The surface we are looking at belongs to an Enterobacter protein containing an HNH endonuclease signature motif. The binder, a helical miniprotein of 83 residues, covers the very beginning of the target chain and the short helices and loops nearby.

Here is the target: MEYFKQTQYENYEVSNYGTVRNTKNGKVLEGGISKSSGYRKVSLSVGNKGSKKTVTHEVHRLVAETFLGQHKGLVVDHIDDNPLNNEVSNLRWITQSENILKAKRK

And here is the starting binder: DDEDDEAAYRFAELLMSLVEIAMERYRETGDARDYYRALRLLETIIRILEERPPNPRVNELHLRLAKLAAEFDEVKKRFKKQQ

The predicted pose of the binder on its target:
């Protein structure tokens, strides 16, 4: 069951499944996959009319920040190791040490 | 205020337990009334949590809600096959 929560970006919501939509027009942002990281990213238009700029944001971070809070110095982990599975239940904030340890166990 | 917030969170936790019961009853009976009860309860929990700012308490509740929502998707697949 999909539900949306307001992000830190005024005109954008994100769902528990990682769907990003614009709240003014209801359009879903598909974004793209970063070739270097393999993470899904979206481009957001931020700011006031006449001074708007584009911000690129990783979807998994946006989901975690919106539903689980922001944790400076931590990284967001995909529990199932699928970098495109951005469901909130598949995400957790971990330390860099924990992330390195997880990578070694694979 | 904090007391009103905590009462809402405890109510959401109660509703989560009721969702689990309704889904289990639906798995046992196939009764559409148990399906719609689980759906209505989930919608209520979402409304309680959707406007709350992040904090450790709310974040845990969102994780539990996300698990229930995923479990409900399996129940929904069965319900749609019966239609």
């Amino acid at each position: 069951m999909e539900y949306f929560k307001q992000t830190q970006y005024e005109n954008y919501e994100v769902s528990n499944y990682g769907t990003v939509r614009n709240t003014k027009n209801g359009k879903v942002l598909e974004g793209g996959i970063s070739k270097s990281s393999g993470y899904r990213k979206v481009s957001l238009s931020v700011g006031n009319k006449g001074s708007k700029k584009t911000v690129t944001h990783e979807v998994h971070r946006l989901v975690a920040e919106t539903f689980l809070g922001q944790h400076k110095g931590l990284v967001v982990d995909h529990i199932d190791d699928n970098p495109l599975n951005n469901e909130v239940s598949n995400l957790r904030w971990i330390t860099q040490s924990e992330n390195i340890l997880k990578a070694k166990r694979k | 205020d904090d007391e009103d917030d905590e009462a809402a969170y405890r109510f959401a936790e109660l509703l989560m337990s009721l969702v689990e019961i309704a889904m289990e009853r639906y798995r046992e009976t196939g009764d559409a009334r148990d399906y719609y009860r689980a759906l209505r309860l989930l919608e209520t929990i979402i409304r309680i949590l959707e406007e709350r700012p992040p904090n450790p308490r709310v974040n845990e509740l969102h994780l539990r809600l996300a698990k229930l929502a995923a479990e409900f998707d399996e129940v929904k697949k069965r319900f749609k096959k019966q239609q």

The binder's second helix lays L39, L42, E43 and I46 against target M1, with I46 also reaching Y3. Its third helix runs past target L68, F67 and Y3 to M1 and Y17. Every structure and every effect on binding here is computed, and none is measured. Each trial alters the baseline, meaning the best design so far, and substitutions always refer to the binder.

If we give the binder S17T/A69M, it will likely bind worse. S17, in the first helix, has no steady contact, while A69, in the third, touches target M1 and forms a backbone hydrogen bond with it. The variant has no reliable placement on the target. Methionine may be too long here, but we cannot separate the two substitutions.

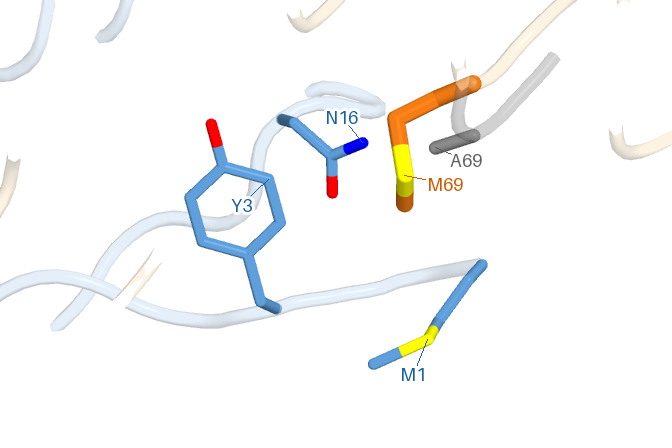
A69M near target M1, Y3 and N16, with the old side chain gray, the new one orange and the target's residues blue. Each close-up shows one of several predicted models, with close polar atoms joined by dashes; some don't hold up in repeat predictions, and the text doesn't count them.

With A69W/D73L, predicted binding goes down. Binder D73, a turn beyond A69, hydrogen-bonds to the target's M1 backbone and to Y17. Leucine's side chain can make neither bond, and tryptophan adds considerable bulk. Either could explain why the model no longer settles on a complex.

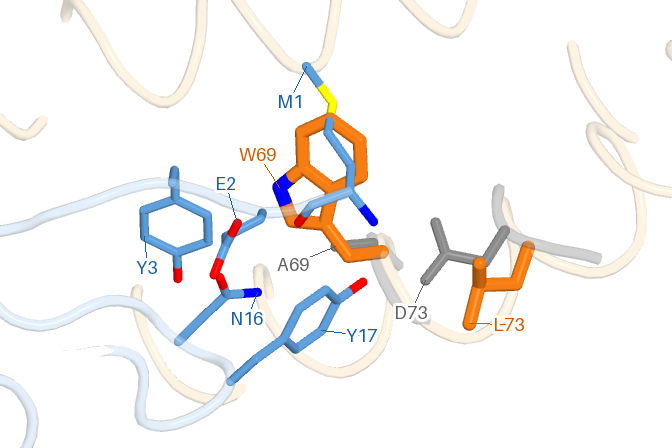
A69W/D73L laid onto the baseline pose, near target M1, Y3 and Y17.

The L63Q/L65Q variant is predicted to be a weaker binder than the baseline. These third-helix leucines rest on target L68 and Y3, respectively. With glutamines the docking becomes uncertain, plausibly because polar amides make poor partners for those hydrophobic surfaces.

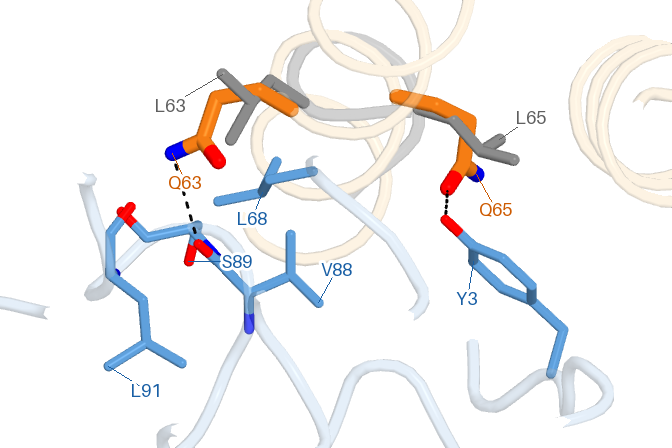
L63Q/L65Q near target Y3, L68 and V88.

Against the baseline, A32P/A69V wins on predicted affinity. Position 32, in the second helix, makes no steady contact before or after. V69 still lies against target M1, although the backbone hydrogen bond is gone. Valine may fill the space better, or proline may help indirectly by stiffening the binder. We carry both forward.

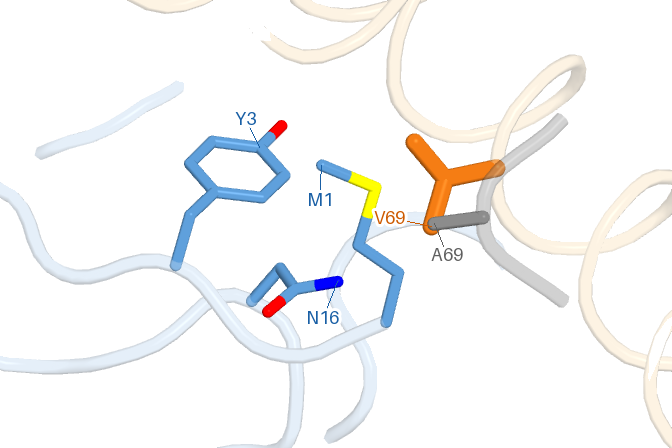
A69V near target M1, Y3 and N16.

As for N59Q/F72Y, modelled binding suffers. On the third helix, N59 hydrogen-bonds to the backbone of target L68, whereas Q59 only rests against L68 and G69. Binder F72 touches target M1 in this baseline, and tyrosine loses that contact. Either loss could matter.

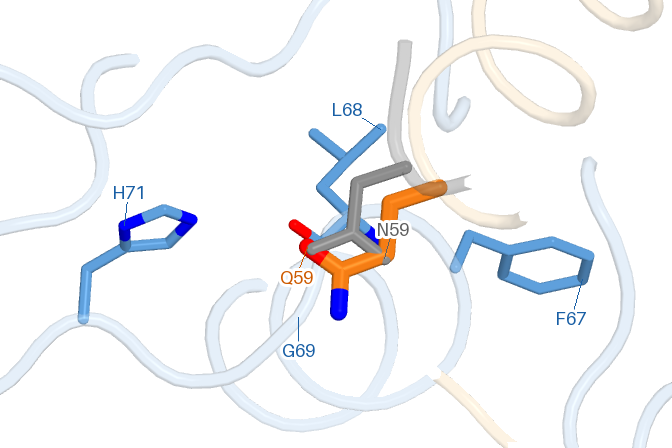
N59Q near target F67, L68 and G69.

Next comes L42K/I46V, likely a far looser binder than the baseline. Both original residues cover target M1, and I46 also meets Y3. No dependable complex emerges. Lysine brings a charge to a greasy patch and valine shortens the reach, so both may spoil the fit.

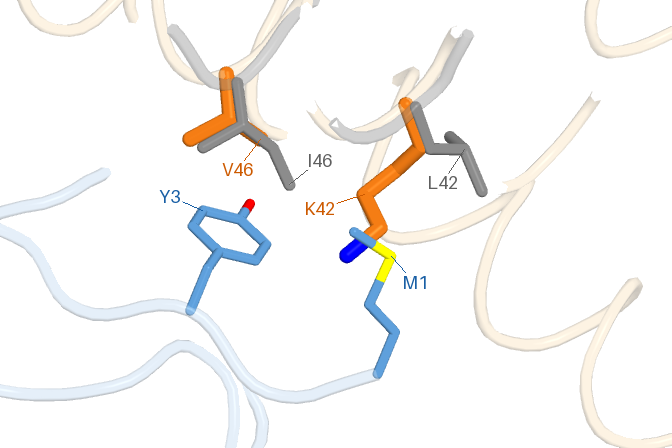
L42K/I46V laid onto the baseline pose, near target M1 and Y3.

Give the binder A66D/D73N, and we expect it to bind much worse, with no clear position on the target. A66, in the third helix, sits against target V88 and S89, where aspartate could be awkward to bury. Meanwhile, asparagine removes the charge from the side chain that bonds to target M1 and Y17.

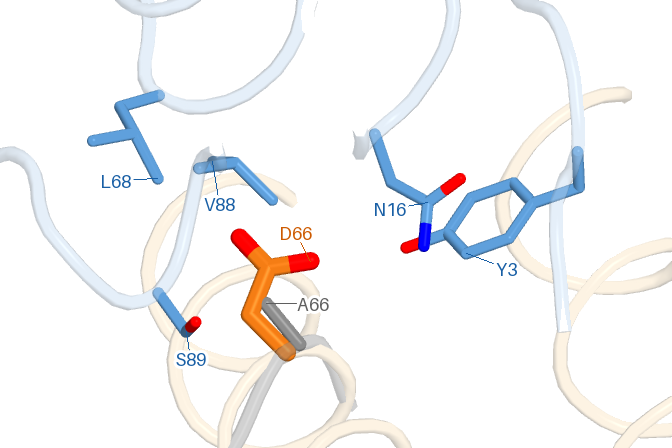
A66D laid onto the baseline pose, near target N16, V88 and S89.

With L65Q/A66L, computed binding drops sharply, and the arrangement of the chains is unresolved. The pair replaces the leucine on target Y3 with a polar group and puts a larger residue against V88 and S89. Lost hydrophobic contact and crowding are both plausible.

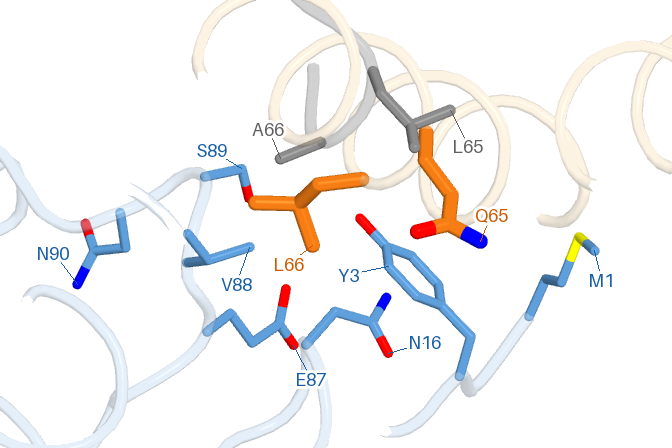
L65Q/A66L laid onto the baseline pose, near target Y3, V88 and S89.

The F72L/D73E variant is a much weaker binder in the prediction. These look like gentle substitutions, yet the model cannot dock it convincingly. Leucine removes the ring touching target M1, and glutamate keeps the charge but may carry it too far for the bonds to M1 and Y17.

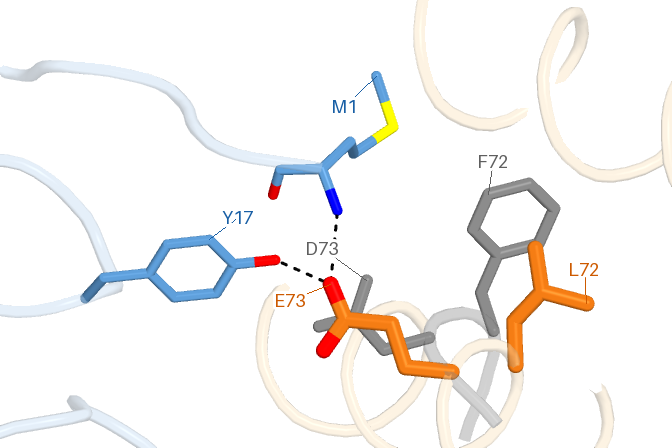
F72L/D73E near target M1 and Y17.

Set against the baseline, R52Q loses on predicted affinity. Neither residue at this loop position holds a steady contact with the target. Elsewhere, binder H62 loses touch with target F67, but the contacts do not tell us why.

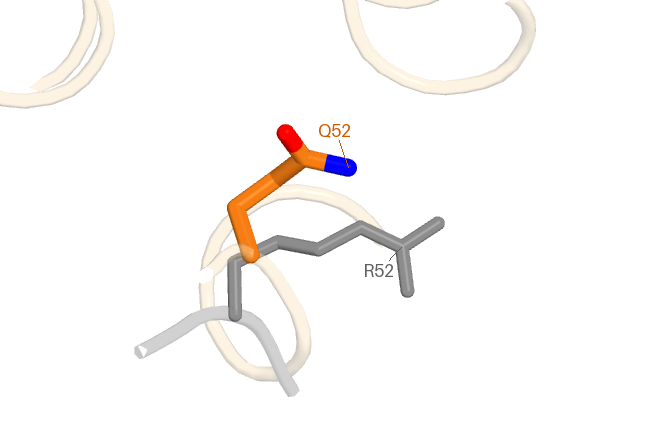
R52Q, with the old binder laid onto the new pose and no target residue close enough to draw.

When we turn to H62K/L65I, predicted binding suffers badly. H62, on the third helix, lies against target K5 and F67, and L65 against Y3. The variant finds no trustworthy placement. Lysine might be repelled by K5, and isoleucine's branching might fit Y3 poorly.

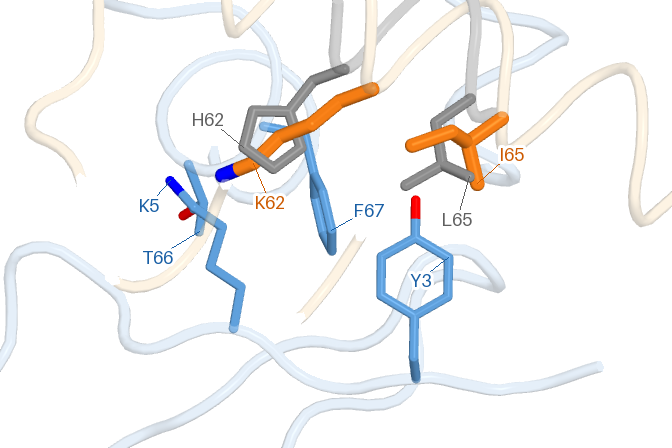
H62K/L65I laid onto the baseline pose, near target Y3, K5 and F67.

N59Q alone likely gives a looser binder than the baseline. Again the hydrogen bond to the target's L68 backbone disappears, leaving contact with L68 and G69, while binder V69 picks up target Y3. With the substitution isolated, we can infer that the extra methylene misplaces a useful amide.

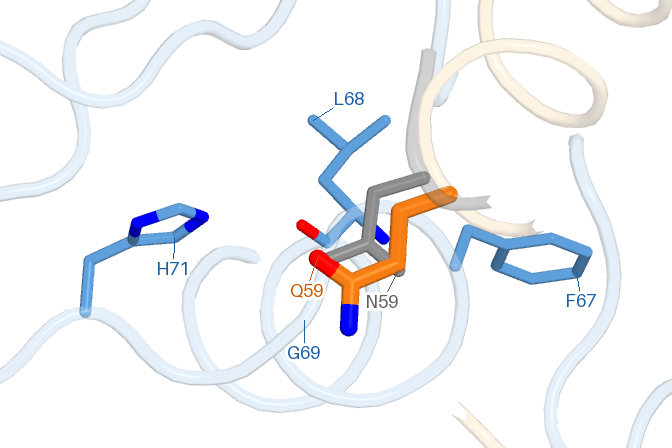
N59Q near target F67, L68 and G69.

If the binder gets L42F/I46L, it will likely bind far worse. Both positions stay hydrophobic, yet their contacts around target M1 and Y3 give way to an uncertain complex. That suggests shape matters here as well as greasiness, though we cannot say at which position.

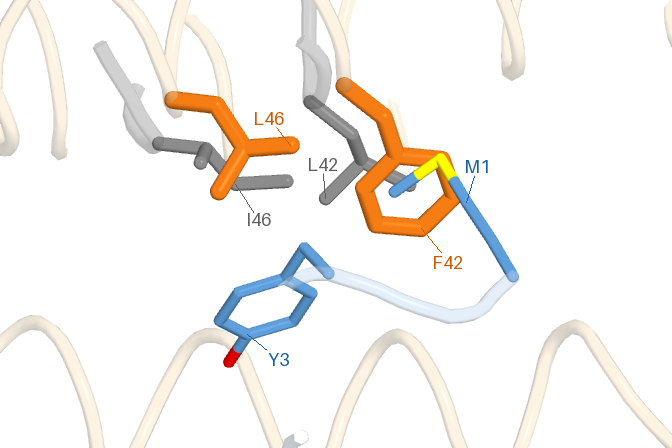
L42F/I46L near target M1 and Y3.

With V69L, predicted binding falls steeply. Valine fits against target M1, but just one more carbon leaves the model unable to place the binder reliably. Together with the methionine and tryptophan variants, this suggests room for only a small side chain.

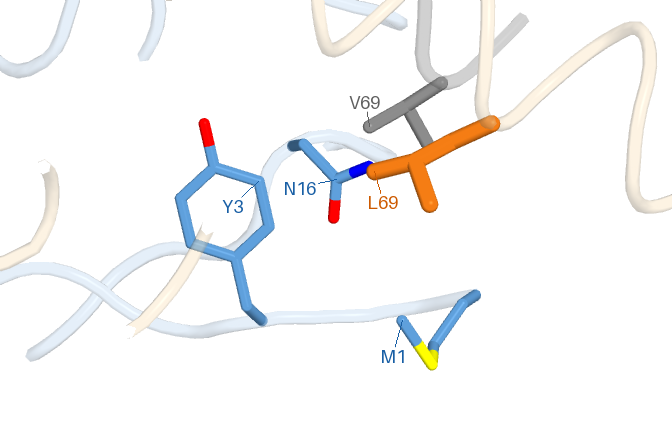
V69L near target M1, Y3 and N16.

The D73Y variant is expected to be far weaker than the baseline. A large neutral ring replaces the short carboxylate bonded to target M1 and Y17, and no convincing complex remains. This single substitution supports the idea that aspartate's polar contacts anchor that end of the helix.

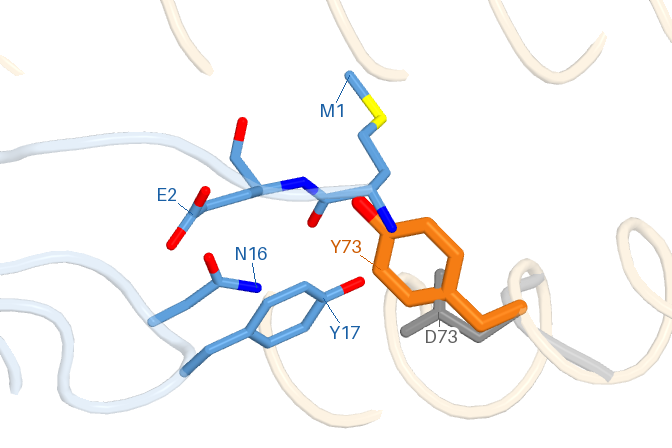
D73Y laid onto the baseline pose, near target M1, N16 and Y17.

Against the baseline, E50V wins on predicted affinity by a wide margin. E50, on the second helix, has no steady contact. Valine meets target Y3 and makes a backbone hydrogen bond to K5. Binder R52 gains a backbone bond to K5 too, and V69 reaches Y3. A compact hydrophobic residue probably lets this segment settle against the target's strand. This becomes our baseline.

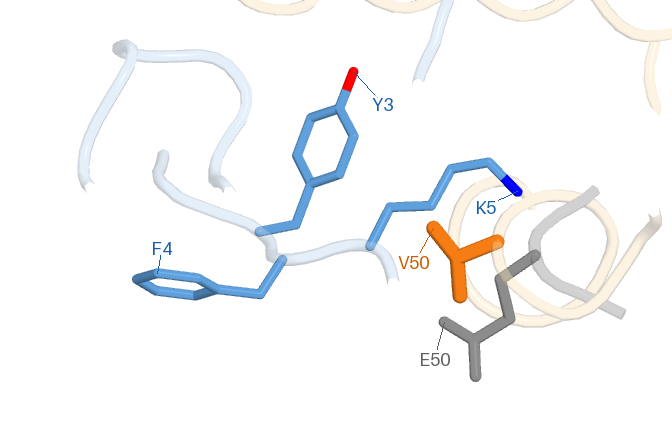
E50V near target Y3, F4 and K5.

In the case of A66Q, modelled binding suffers greatly. Glutamine keeps contact with target V88, loses S89, and hydrogen-bonds to Y3 and N16. Binder H62 also bonds to Y3, and V50 and P54 gain contacts with target K5 and G69, respectively. But V50 loses its backbone bond to K5, H62 leaves K5, and V69 leaves Y3. The larger residue seems to shift the interface at a cost the new bonds cannot repay.

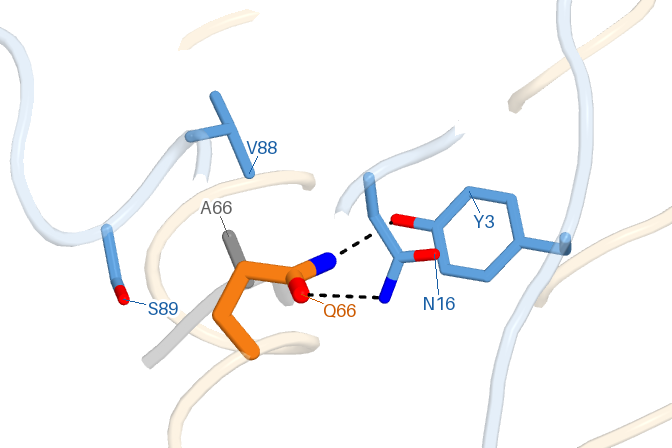
A66Q near target Y3, N16, V88 and S89.

H62N/A70V likely gives a tighter binder than the baseline. N62 trades histidine's contacts with target K5 and F67 for a hydrogen bond to the F67 backbone. Position 70, also on the third helix, only grazes target S89 as alanine, and E87 and S89 as valine. Binder V50 shifts its side-chain contact from Y3 to K5, and A66 loses S89. The new bond is a plausible cause, though neither substitution is tested alone. We keep both.

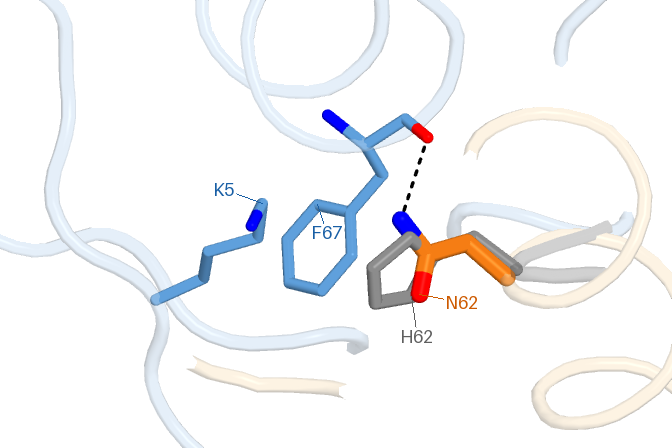
H62N near target K5 and F67.

That is the best design overall. It carries A32P, E50V, H62N, A69V and A70V, has a confidently modelled interface, and is predicted to bind far better than the start.

Here is its sequence: DDEDDEAAYRFAELLMSLVEIAMERYRETGDPRDYYRALRLLETIIRILVERPPNPRVNELNLRLAKLVVEFDEVKKRFKKQQ

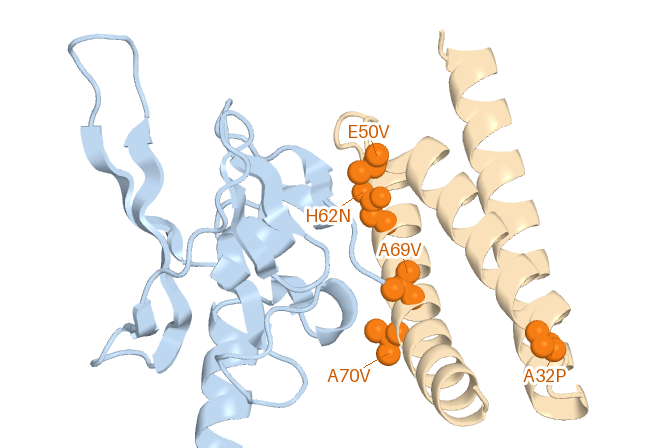
The whole final complex, with the target pale blue, the binder pale orange and side chains that differ from the start as orange spheres.

So what does this target want? The predictions favor a closely fitted, mostly hydrophobic cover for its M1 and Y3, supplied by binder L39, L42, E43, I46, L65, V69 and F72, with L63 resting on target L68. They favor small residues where space appears tight: alanine at 66 and valine at 69. At 50 they favor valine, with V50 and R52 forming backbone bonds to target K5.

Around that core, they favor short polar side chains: N59 and N62 for the backbone of target L68 and F67, and D73 for M1 and Y17. They argue against enlarging 66 or 69, lengthening 59, replacing D73, or putting polar groups in place of the interface leucines. Some of those warnings rest on paired substitutions, but the recurring suggestion is that size and shape count as much as chemical class.